The binder, an antibody Fv, covered a surface of short helices and adjoining loops on a phage tail assembly protein from Plasticicumulans sp. The structures and outcomes described here were all computed, and none was measured.

Target sequence: MSDEREVVTLRYPVEFGGRRIEELRLRRPRAGDLIATDRVQGAHAKDAALAGHLAEVEPEVIRALDGADWMAVREVLAGFLFPIQAASDVP

Starting antibody: VH: QVQLQQSGPEVVKPGASVKMSCKASGYTFTNYAMHWVRQKPGQGLDWIGYIWPRFGVTDYDEKFKGKATLTSDTSTSTAYMELSSLRSEDTAVYYCARQLLLLLMWWLFAYWGQGTLVTVSS VL: DIVMTQSPDSLAVSLGERVTMNCKSSQSLLDSFDGENYLAWYQQKPGQSPKLLIYWASTRASGVPDRFSGSGSGTDFTLTISSVQAEDVAVYYCQQFYSLPTFGGGTKLEIK

Backbone model:
């Protein structure tokens, strides 16, 4: 797949560290990004750690996302990792 | 449906290496990490490590670093494990197992190979 | 590493009896974000590979009979077989999937 960054425009911007964060710009993962999350406990925490690394934001920003924005971010992550996902592959 | 077919049993001498295979079918091989699990005779289960074929990414339990090497061949949908410097305590059945879910933080093993017995004897 | 401890090591019961076996983790497997317990149970019949039986502490995997149930939360978990059948002779392993996987030592079920 291409090397393009994916942008998630936040419906509900996040305030953190005196900044107003209105979008997340996610780069494609490298092997090191994936390995770095292996020791993170919990499925959602792993996704959040990965998203924070790819968007270059603090974990607190990811944890503060509105649920709809979080789901949009998760959809971007899935697109990076599983470009074509067969329905039979998912339980 | 999902099948994991492992290579046959091995009998080897101490100090040898062995390379075993796990051929996958019934799913998109590159979408899921393949895990390896050891079971010594009459004992429980030890997670060894995984390989994610799409990225060639591996990770290992600390006690298997330097002992196990995981590789894959996406053209044949086959994962491999090589065990080096074998000793009698490495005698075990070695399983490949596919994780249940697509995302990499899930270590639930729904699909298992039949196991490869490695016997290390002098 | 999350240490998983199972008890008892073995059980011998009559057909039709109710069986419970226990699994304890060295730290909580209950995630505060999603409210789920990251605990699975596997059944390994003699000469066979393990089979996923239960995950999320209490969700039966596809094709698993209703007589199998899981319960517990946090650090203490139980597998129950409501009426043991002959085909249930196996070793049962718990496994945490909260972090890199670790397994309990197993509980062997026999029919007396």
């Amino acid at each position: 797949m291409s090397d393009e960054r994916e942008v998630v425009t936040l419906r509900y911007p996040v305030e953190f560290g005196g900044r107003r964060i209105e979008e997340l710009r996610l780069r494609r993962p490298r092997a090191g990004d994936l390995i770095a999350t292996d020791r993170v406990q919990g499925a959602h925490a792993k996704d959040a750690a990965l998203a924070g690394h790819l968007a270059e934001v603090e974990p607190e920003v990811i944890r503060a996302l509105d649920g709809a924005d979080w789901m949009a971010v998760r959809e971007v992550l899935a697109g990076f990792l599983f470009p074509i996902q067969a329905a039979s592959d998912v339980p | 449906q999902v099948q994991l077919q492992q290579s046959g049993p091995e009998v080897v001498k101490p100090g040898a290496s062995v390379k075993m295979s796990c051929k996958a079918s019934g799913y998109t091989f590159t979408n899921y990490a393949m895990h390896w699990v050891r079971q010594k005779p009459g004992q429980g289960l030890d997670w060894i490590g995984y390989i994610w074929p799409r990225f060639g990414v591996t990770d290992y339990d600390e006690k298997f670093k330097g002992k196990a090497t995981l590789t894959s061949d996406t053209s044949t949908s086959t994962a491999y494990m090589e065990l080096s410097s074998l000793r009698s305590e490495d005698t075990a059945v070695y399983y490949c197992a596919r994780q249940l879910l697509l995302l990499l933080m899930w270590w639930l093993f729904a699909y298992w190979g039949q196991g490869t017995l490695v016997t290390v004897s002098s | 590493d999350i240490v998983m401890t199972q008890s008892p090591d073995s059980l011998a019961v009559s057909l039709g009896e109710r069986v419970t076996m226990n699994c304890k983790s060295s730290q909580s497997l209950l995630d505060s974000f999603d409210g789920e317990n990251y605990l699975a149970w596997y059944q390994q019949k003699p000469g066979q590979s393990p089979k996923l039986l239960i995950y999320w502490a209490s969700t039966r995997a596809s094709g698993v009979p209703d007589r199998f149930s899981g319960s517990g939360s946090g650090t203490d978990f139980t597998l129950t077989i409501s009426s043991v059948q002959a085909e249930d002779v196996a070793v049962y392993y718990c496994q945490q999937f909260y972090s890199l996987p670790t397994f309990g030592g197993g509980t062997k079920l026999e029919i007396k």

Residues are numbered sequentially along each chain. Antibody residues are marked heavy-chain or light-chain, and all others belong to the target. Each candidate was compared with the parent, the best design up to that point.

In the starting model, heavy-chain CDR-H2 lay over A31, L34, I35 and L81, while CDR-H3 reached F82, A43 and K46. The light-chain loops followed the target from D38 to H44.

## Heavy-chain L104I

With L104I in CDR-H3, the candidate scored level with the parent. Leucine had only grazed K46, whereas isoleucine rested against A43 and R74. The similar hydrophobic side chain found new neighbors without a net benefit, and the parent was kept.

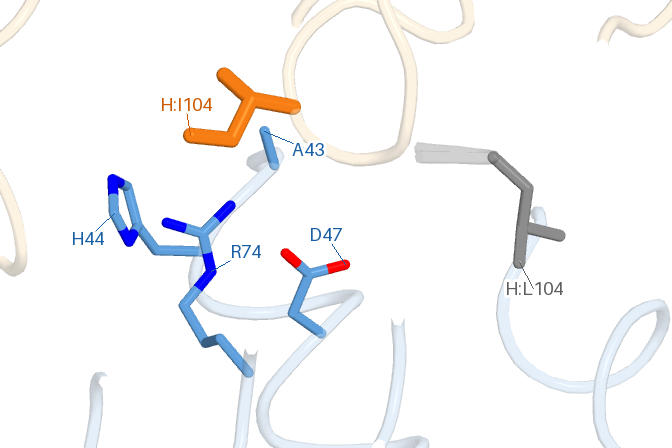
Heavy-chain L104I near A43 and R74, with the old side chain overlaid in gray, the new one in orange and target residues in blue. Throughout, dashed lines are the polar contacts of just the one model drawn; only those that persist from model to model count as bonds in the text.

## Light-chain D31N

The CDR-L1 edit D31N was predicted to destabilize the complex severely. Aspartate had made only marginal contact with Q41 and G42, yet the asparagine candidate could not be placed reliably. Such light contact does not explain the loss, though the charge may have helped shape the loop.

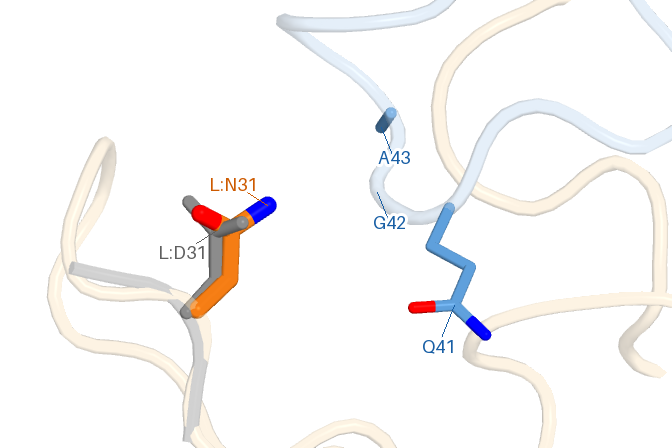
Light-chain D31N overlaid on the parent's pose beside Q41, G42 and A43.

## Heavy-chain L100G/W107Y and light-chain Y38E

Combining heavy-chain L100G/W107Y with light-chain Y38E made binding far less likely, by the model. Heavy-chain L100 had lacked a steady partner, but heavy-chain W107 had lain against D38 and K46. Light-chain Y38 had covered G42 and A43 and hydrogen-bonded to the A43 backbone. No dependable pose emerged, and the blame could not be divided among the edits.

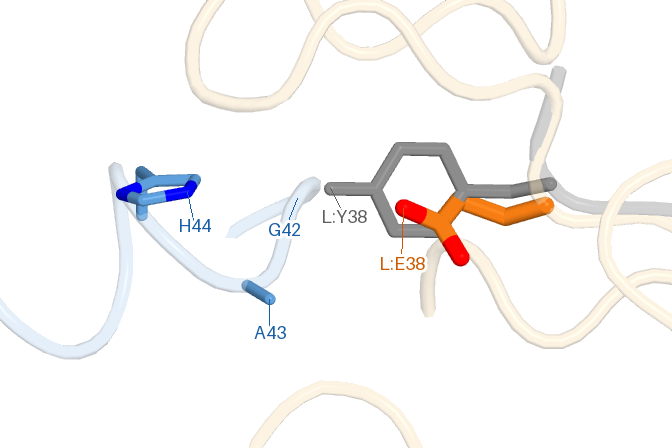
Light-chain Y38E overlaid on the parent's pose near G42, A43 and H44.

## Heavy-chain L101E

L101E in CDR-H3 outperformed the parent in silico. Neither leucine nor glutamate held a steady contact with the target, so the contacts offered no explanation. A polar residue may simply have suited this part of the loop better. This candidate became the parent.

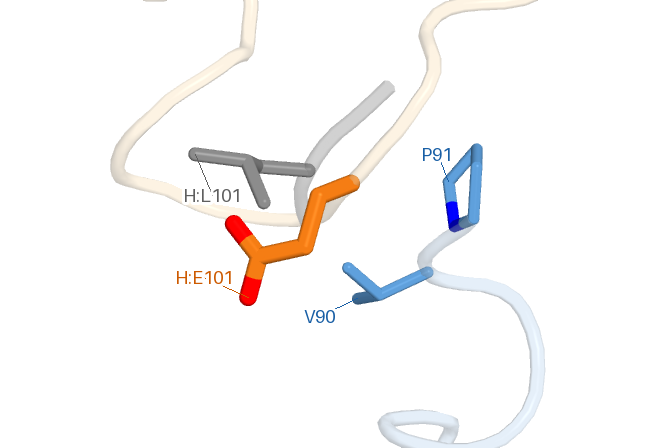
Heavy-chain L101E with V90 and P91.

## Heavy-chain A110V

A110V, near the base of CDR-H3, left the predicted affinity essentially unchanged. Neither residue engaged the target consistently. The extra bulk was apparently tolerated, but the edit was not retained.

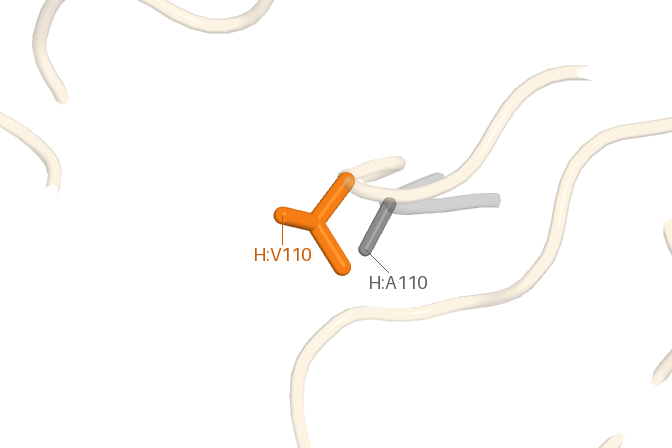
Heavy-chain A110V, with no target residue close enough to be drawn.

## Light-chain L100K

The candidate carrying L100K in CDR-L3 scored far below the parent. Leucine had leaned against D38 and R39, and with lysine the model found no convincing arrangement. Lysine might have paired with D38, but it also brought a positive charge toward R39. The site seemed to prefer a nonpolar cover for these side chains.

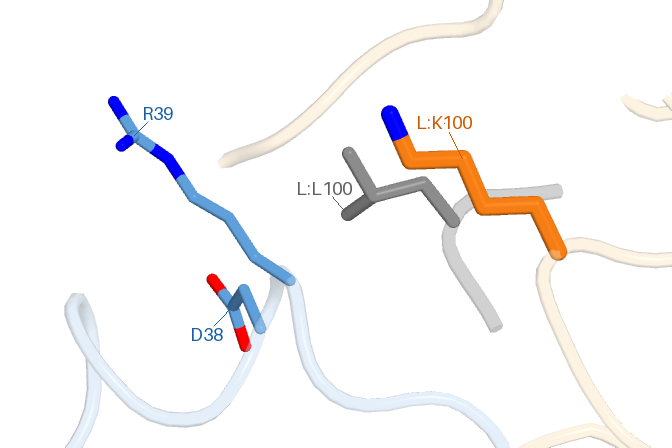
Light-chain L100K beside D38 and R39.

## Heavy-chain W107Y

On its own, W107Y was expected to reduce affinity sharply. The CDR-H3 tryptophan had rested on D38, and the tyrosine candidate had no trustworthy pose. A smaller aromatic ring probably could not fill the same space. This edit might also have been enough to sink the earlier combination that included it.

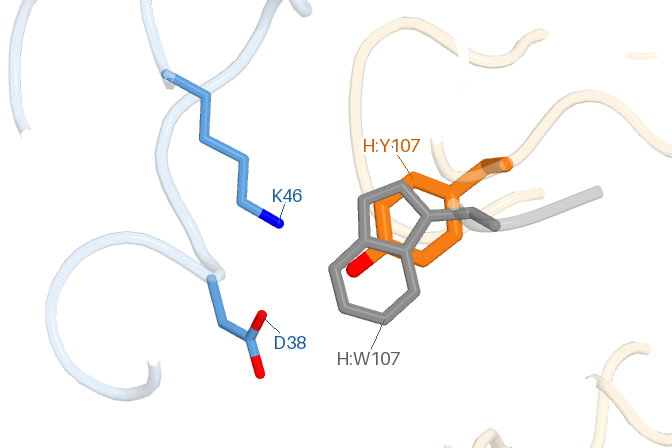
Heavy-chain W107Y near D38 and K46.

## Heavy-chain L102T

L102T in CDR-H3 neither outperformed nor underperformed the parent in silico. Threonine maintained the contact that leucine had made with F82, suggesting that a large hydrophobic side chain was unnecessary here. The parent stayed in place.

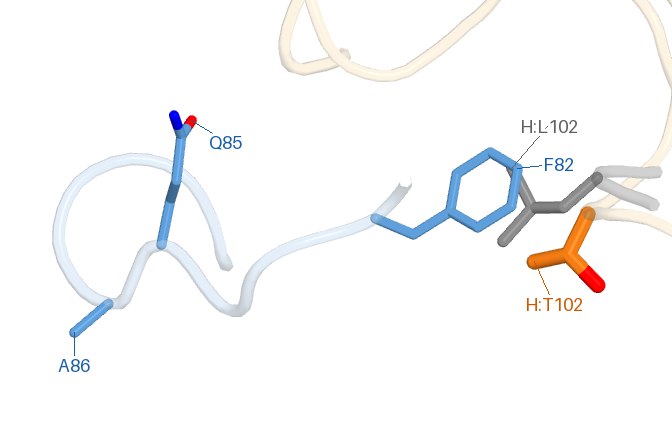
Heavy-chain L102T with F82, Q85 and A86.

## Heavy-chain D59V

By the model, D59V in CDR-H2 was much less likely to bind. Aspartate had formed a salt bridge with R39 while sitting against the like-charged D38. With valine, the placement of the antibody became uncertain. The salt bridge was probably worth more than any relief from that repulsion.

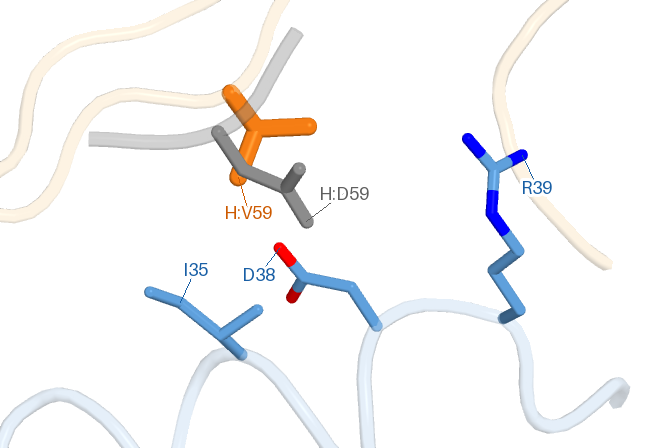
Heavy-chain D59V near I35, D38 and R39.

## Heavy-chain Y32H/L104D and light-chain S99N

Heavy-chain Y32H/L104D together with light-chain S99N underperformed the parent by a wide margin in silico. In the parent, heavy-chain Y32 had contacted D89, heavy-chain L104 had met A43 and H44, and light-chain S99 had touched Q41. The candidate yielded no reliable complex. Placing a charge where leucine and isoleucine had both fitted was a plausible cause, but none of these edits was tested alone.

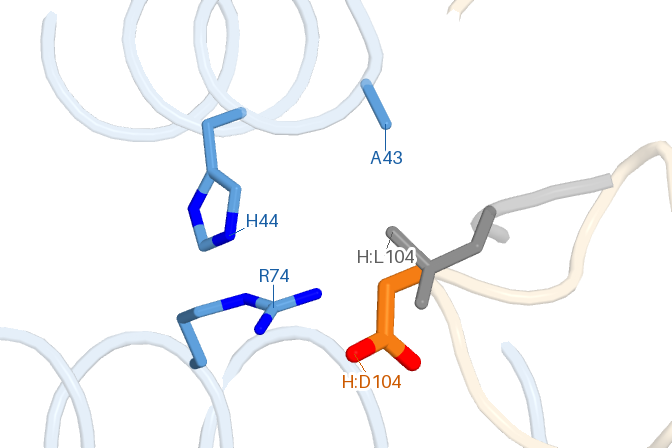
Heavy-chain L104D beside A43, H44 and R74.

## Heavy-chain T58E/L102S/Y111R

T58E/L102S/Y111R was predicted to stabilize the complex substantially. The edited residues themselves made little contact. Heavy-chain E58 skimmed I35 as threonine had, heavy-chain S102 loosened the contact with F82, and heavy-chain R111 just reached S88, where tyrosine had had no steady partner.

The clearer changes lay elsewhere. Heavy-chain R98 gained a salt bridge with D89, and heavy-chain R54 gained a hydrogen bond to the F80 backbone, although it also approached the like-charged R28. Heavy-chain D59 and L104 lost their packing against D38 and A43, respectively. The gain may have come from this resettling of the interface, and no single edit could be credited. All three were carried forward in the new parent.

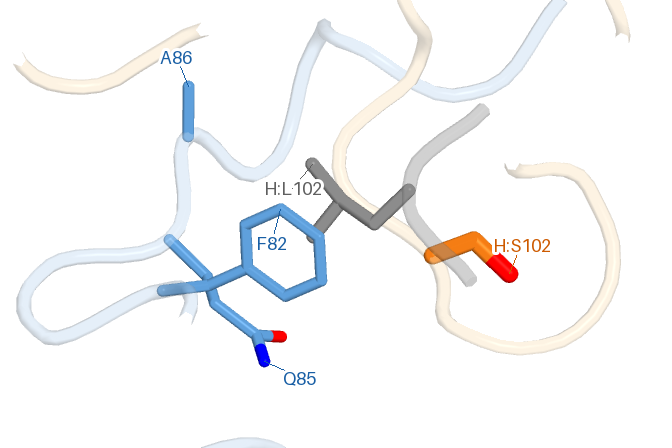
Heavy-chain L102S with F82, Q85 and A86.

## Light-chain D34N

A large drop in affinity was predicted for D34N in CDR-L1. Aspartate had both touched and hydrogen-bonded to H44, whereas the asparagine candidate could not be positioned with confidence. Asparagine has nearly the same shape, so the negative charge probably mattered, perhaps as a stronger acceptor for the histidine's hydrogen bond.

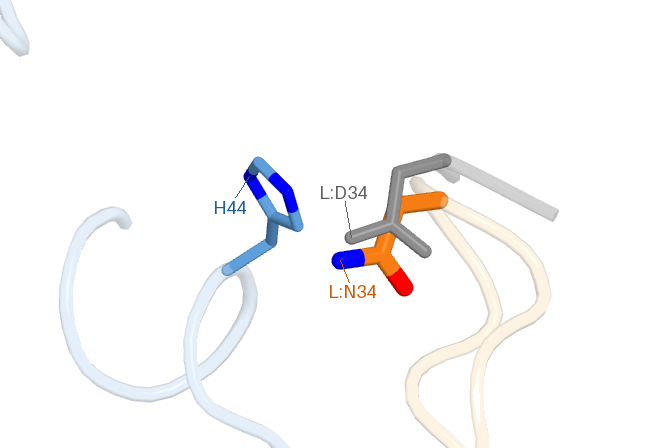
Light-chain D34N beside H44.

## Heavy-chain N31W

N31W in CDR-H1 scored below the parent. Asparagine had brushed L81 and P83, while tryptophan lay against I84. Heavy-chain E101 also moved away from the like-charged D89. Both changes looked favorable, so the contacts did not account for the decline, and the edit was dropped.

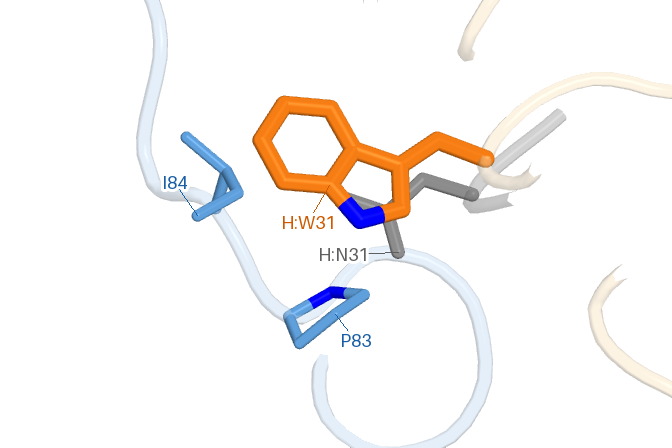
Heavy-chain N31W near P83 and I84.

## Light-chain S62A

The CDR-L2 edit S62A was predicted to leave the complex about as stable as before. Serine and alanine each made faint contact with P91, the target's last residue. Light-chain Y55 lost a hydrogen bond to the P91 backbone at no evident cost, suggesting that this bond contributed little. The parent was retained.

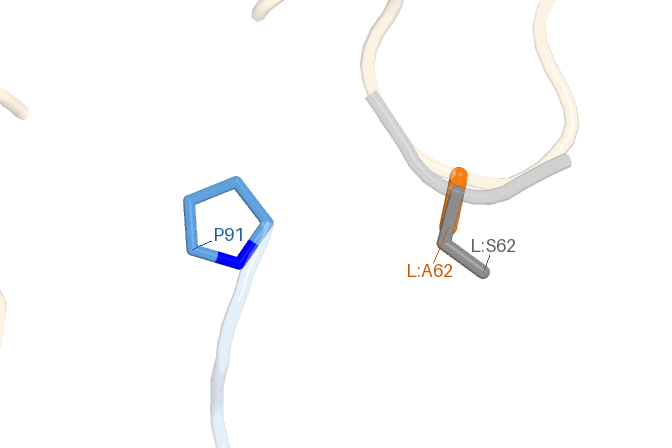
Light-chain S62A beside P91.

## Light-chain F33K

With F33K in CDR-L1, binding became far less likely, by the model. Phenylalanine had lain against H44, and lysine left the pose unresolved. A flexible, positive side chain was presumably a poor substitute for a flat ring next to histidine.

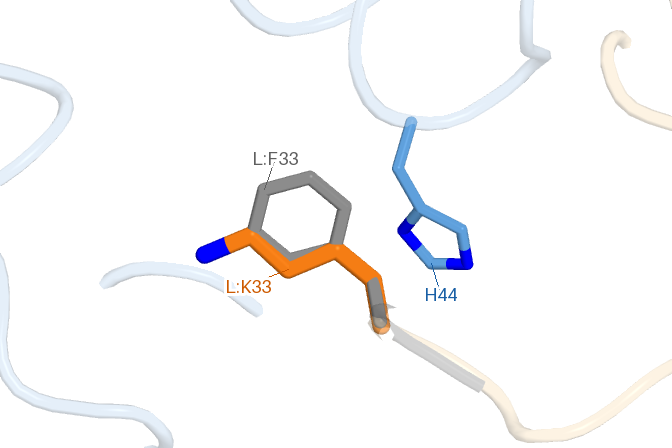
Light-chain F33K overlaid on the parent's pose at H44.

## Heavy-chain L100M/W107Y and light-chain Y38K

Heavy-chain L100M/W107Y plus light-chain Y38K was expected to reduce affinity greatly. In the parent, heavy-chain L100 had contacted P91, heavy-chain W107 had covered D38, and light-chain Y38 had rested on A43. The model produced no credible pose for the candidate. Because heavy-chain W107Y had been damaging alone, the result said little about the other two edits.

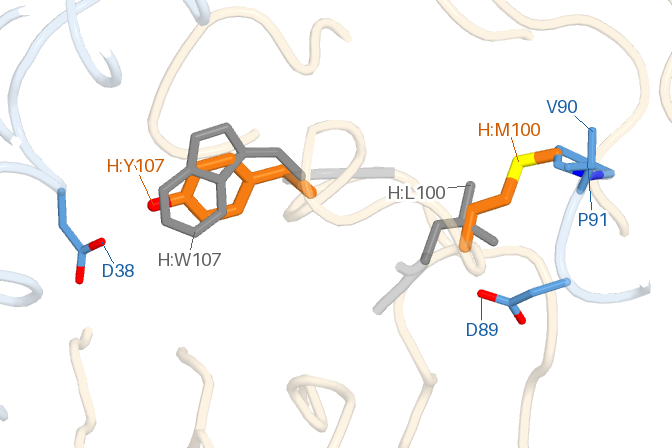
Heavy-chain W107Y and L100M overlaid on the parent's pose with D38, D89, V90 and P91.

## Heavy-chain L103Y

In silico, L103Y in CDR-H3 heavily underperformed the parent. Leucine had nestled among D47, L77, A78 and F82. Tyrosine kept D47 and F82, reached K46 and L81, and hydrogen-bonded to T37, but it gave up L77 and A78. Heavy-chain E101 lost its packing and backbone hydrogen bond with D89, and light-chain L52 left P91. The larger ring probably fitted the pocket poorly and shifted the loop, at a cost the new hydrogen bond could not repay.

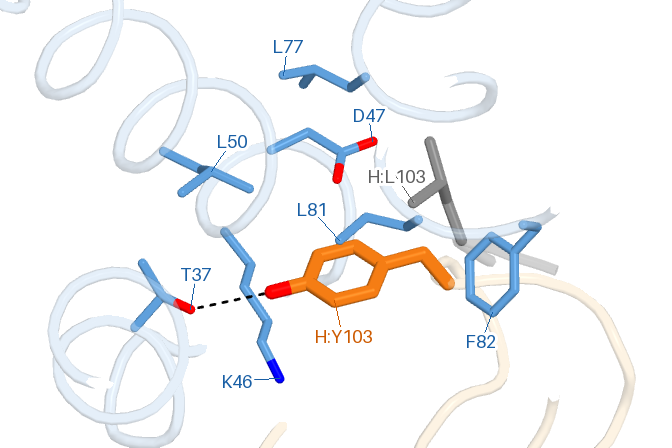
Heavy-chain L103Y among T37, K46, D47, L77, L81 and F82.

## Heavy-chain W106Y

W106Y in CDR-H3 was expected to enhance affinity. Tryptophan had contacted F82, and tyrosine kept that contact while adding K46. Heavy-chain Q99 also came to rest against F82. The slimmer ring may have let the loop settle more closely around the phenylalanine, and the edit was kept.

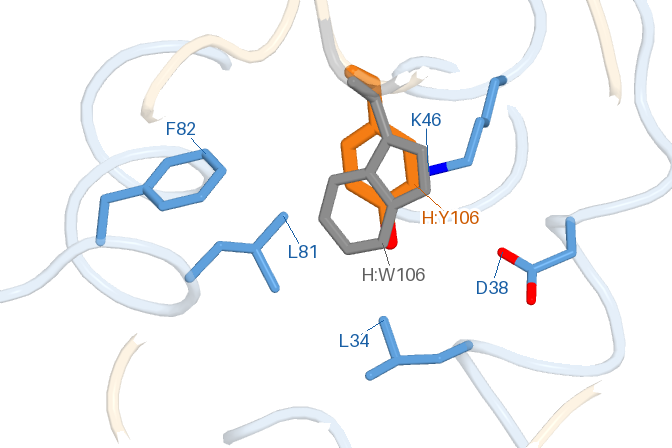
Heavy-chain W106Y with L34, D38, K46, L81 and F82.

## The resulting design

The best design overall carried heavy-chain T58E/L101E/L102S/W106Y/Y111R and an unchanged light chain. It scored far above the starting antibody, and its interface was modelled with confidence.

Final antibody: VH: QVQLQQSGPEVVKPGASVKMSCKASGYTFTNYAMHWVRQKPGQGLDWIGYIWPRFGVEDYDEKFKGKATLTSDTSTSTAYMELSSLRSEDTAVYYCARQLESLLMYWLFARWGQGTLVTVSS VL: DIVMTQSPDSLAVSLGERVTMNCKSSQSLLDSFDGENYLAWYQQKPGQSPKLLIYWASTRASGVPDRFSGSGSGTDFTLTISSVQAEDVAVYYCQQFYSLPTFGGGTKLEIK

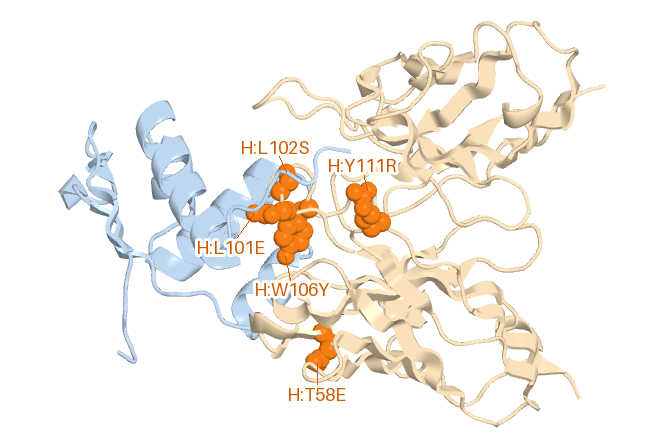
The whole final complex, with the target in pale blue, the antibody in pale orange and side chains that differ from the start as orange spheres.

## What the target wanted

Around F82, the predictions favored a close fit over bulk: leucine at heavy-chain 103, tyrosine at heavy-chain 106, and room for a small polar residue at heavy-chain 102. Heavy-chain W52, F55 and V57 covered the neighboring hydrophobic surface throughout, although they were never edited.

At D38 and R39, the model preferred tryptophan at heavy-chain 107, nonpolar leucine at light-chain 100 and an acidic partner for R39 at heavy-chain 59. Near H44, it favored an aromatic ring at light-chain 33 and aspartate at light-chain 34, with aspartate also kept at light-chain 31. Glutamate at heavy-chain 101 was favored, as was heavy-chain T58E/L102S/Y111R as a set.

The predictions argued against neutralizing those aspartates, putting lysine at light-chain 33 or 100, shrinking heavy-chain W107, and placing large rings at heavy-chain 31 or 103.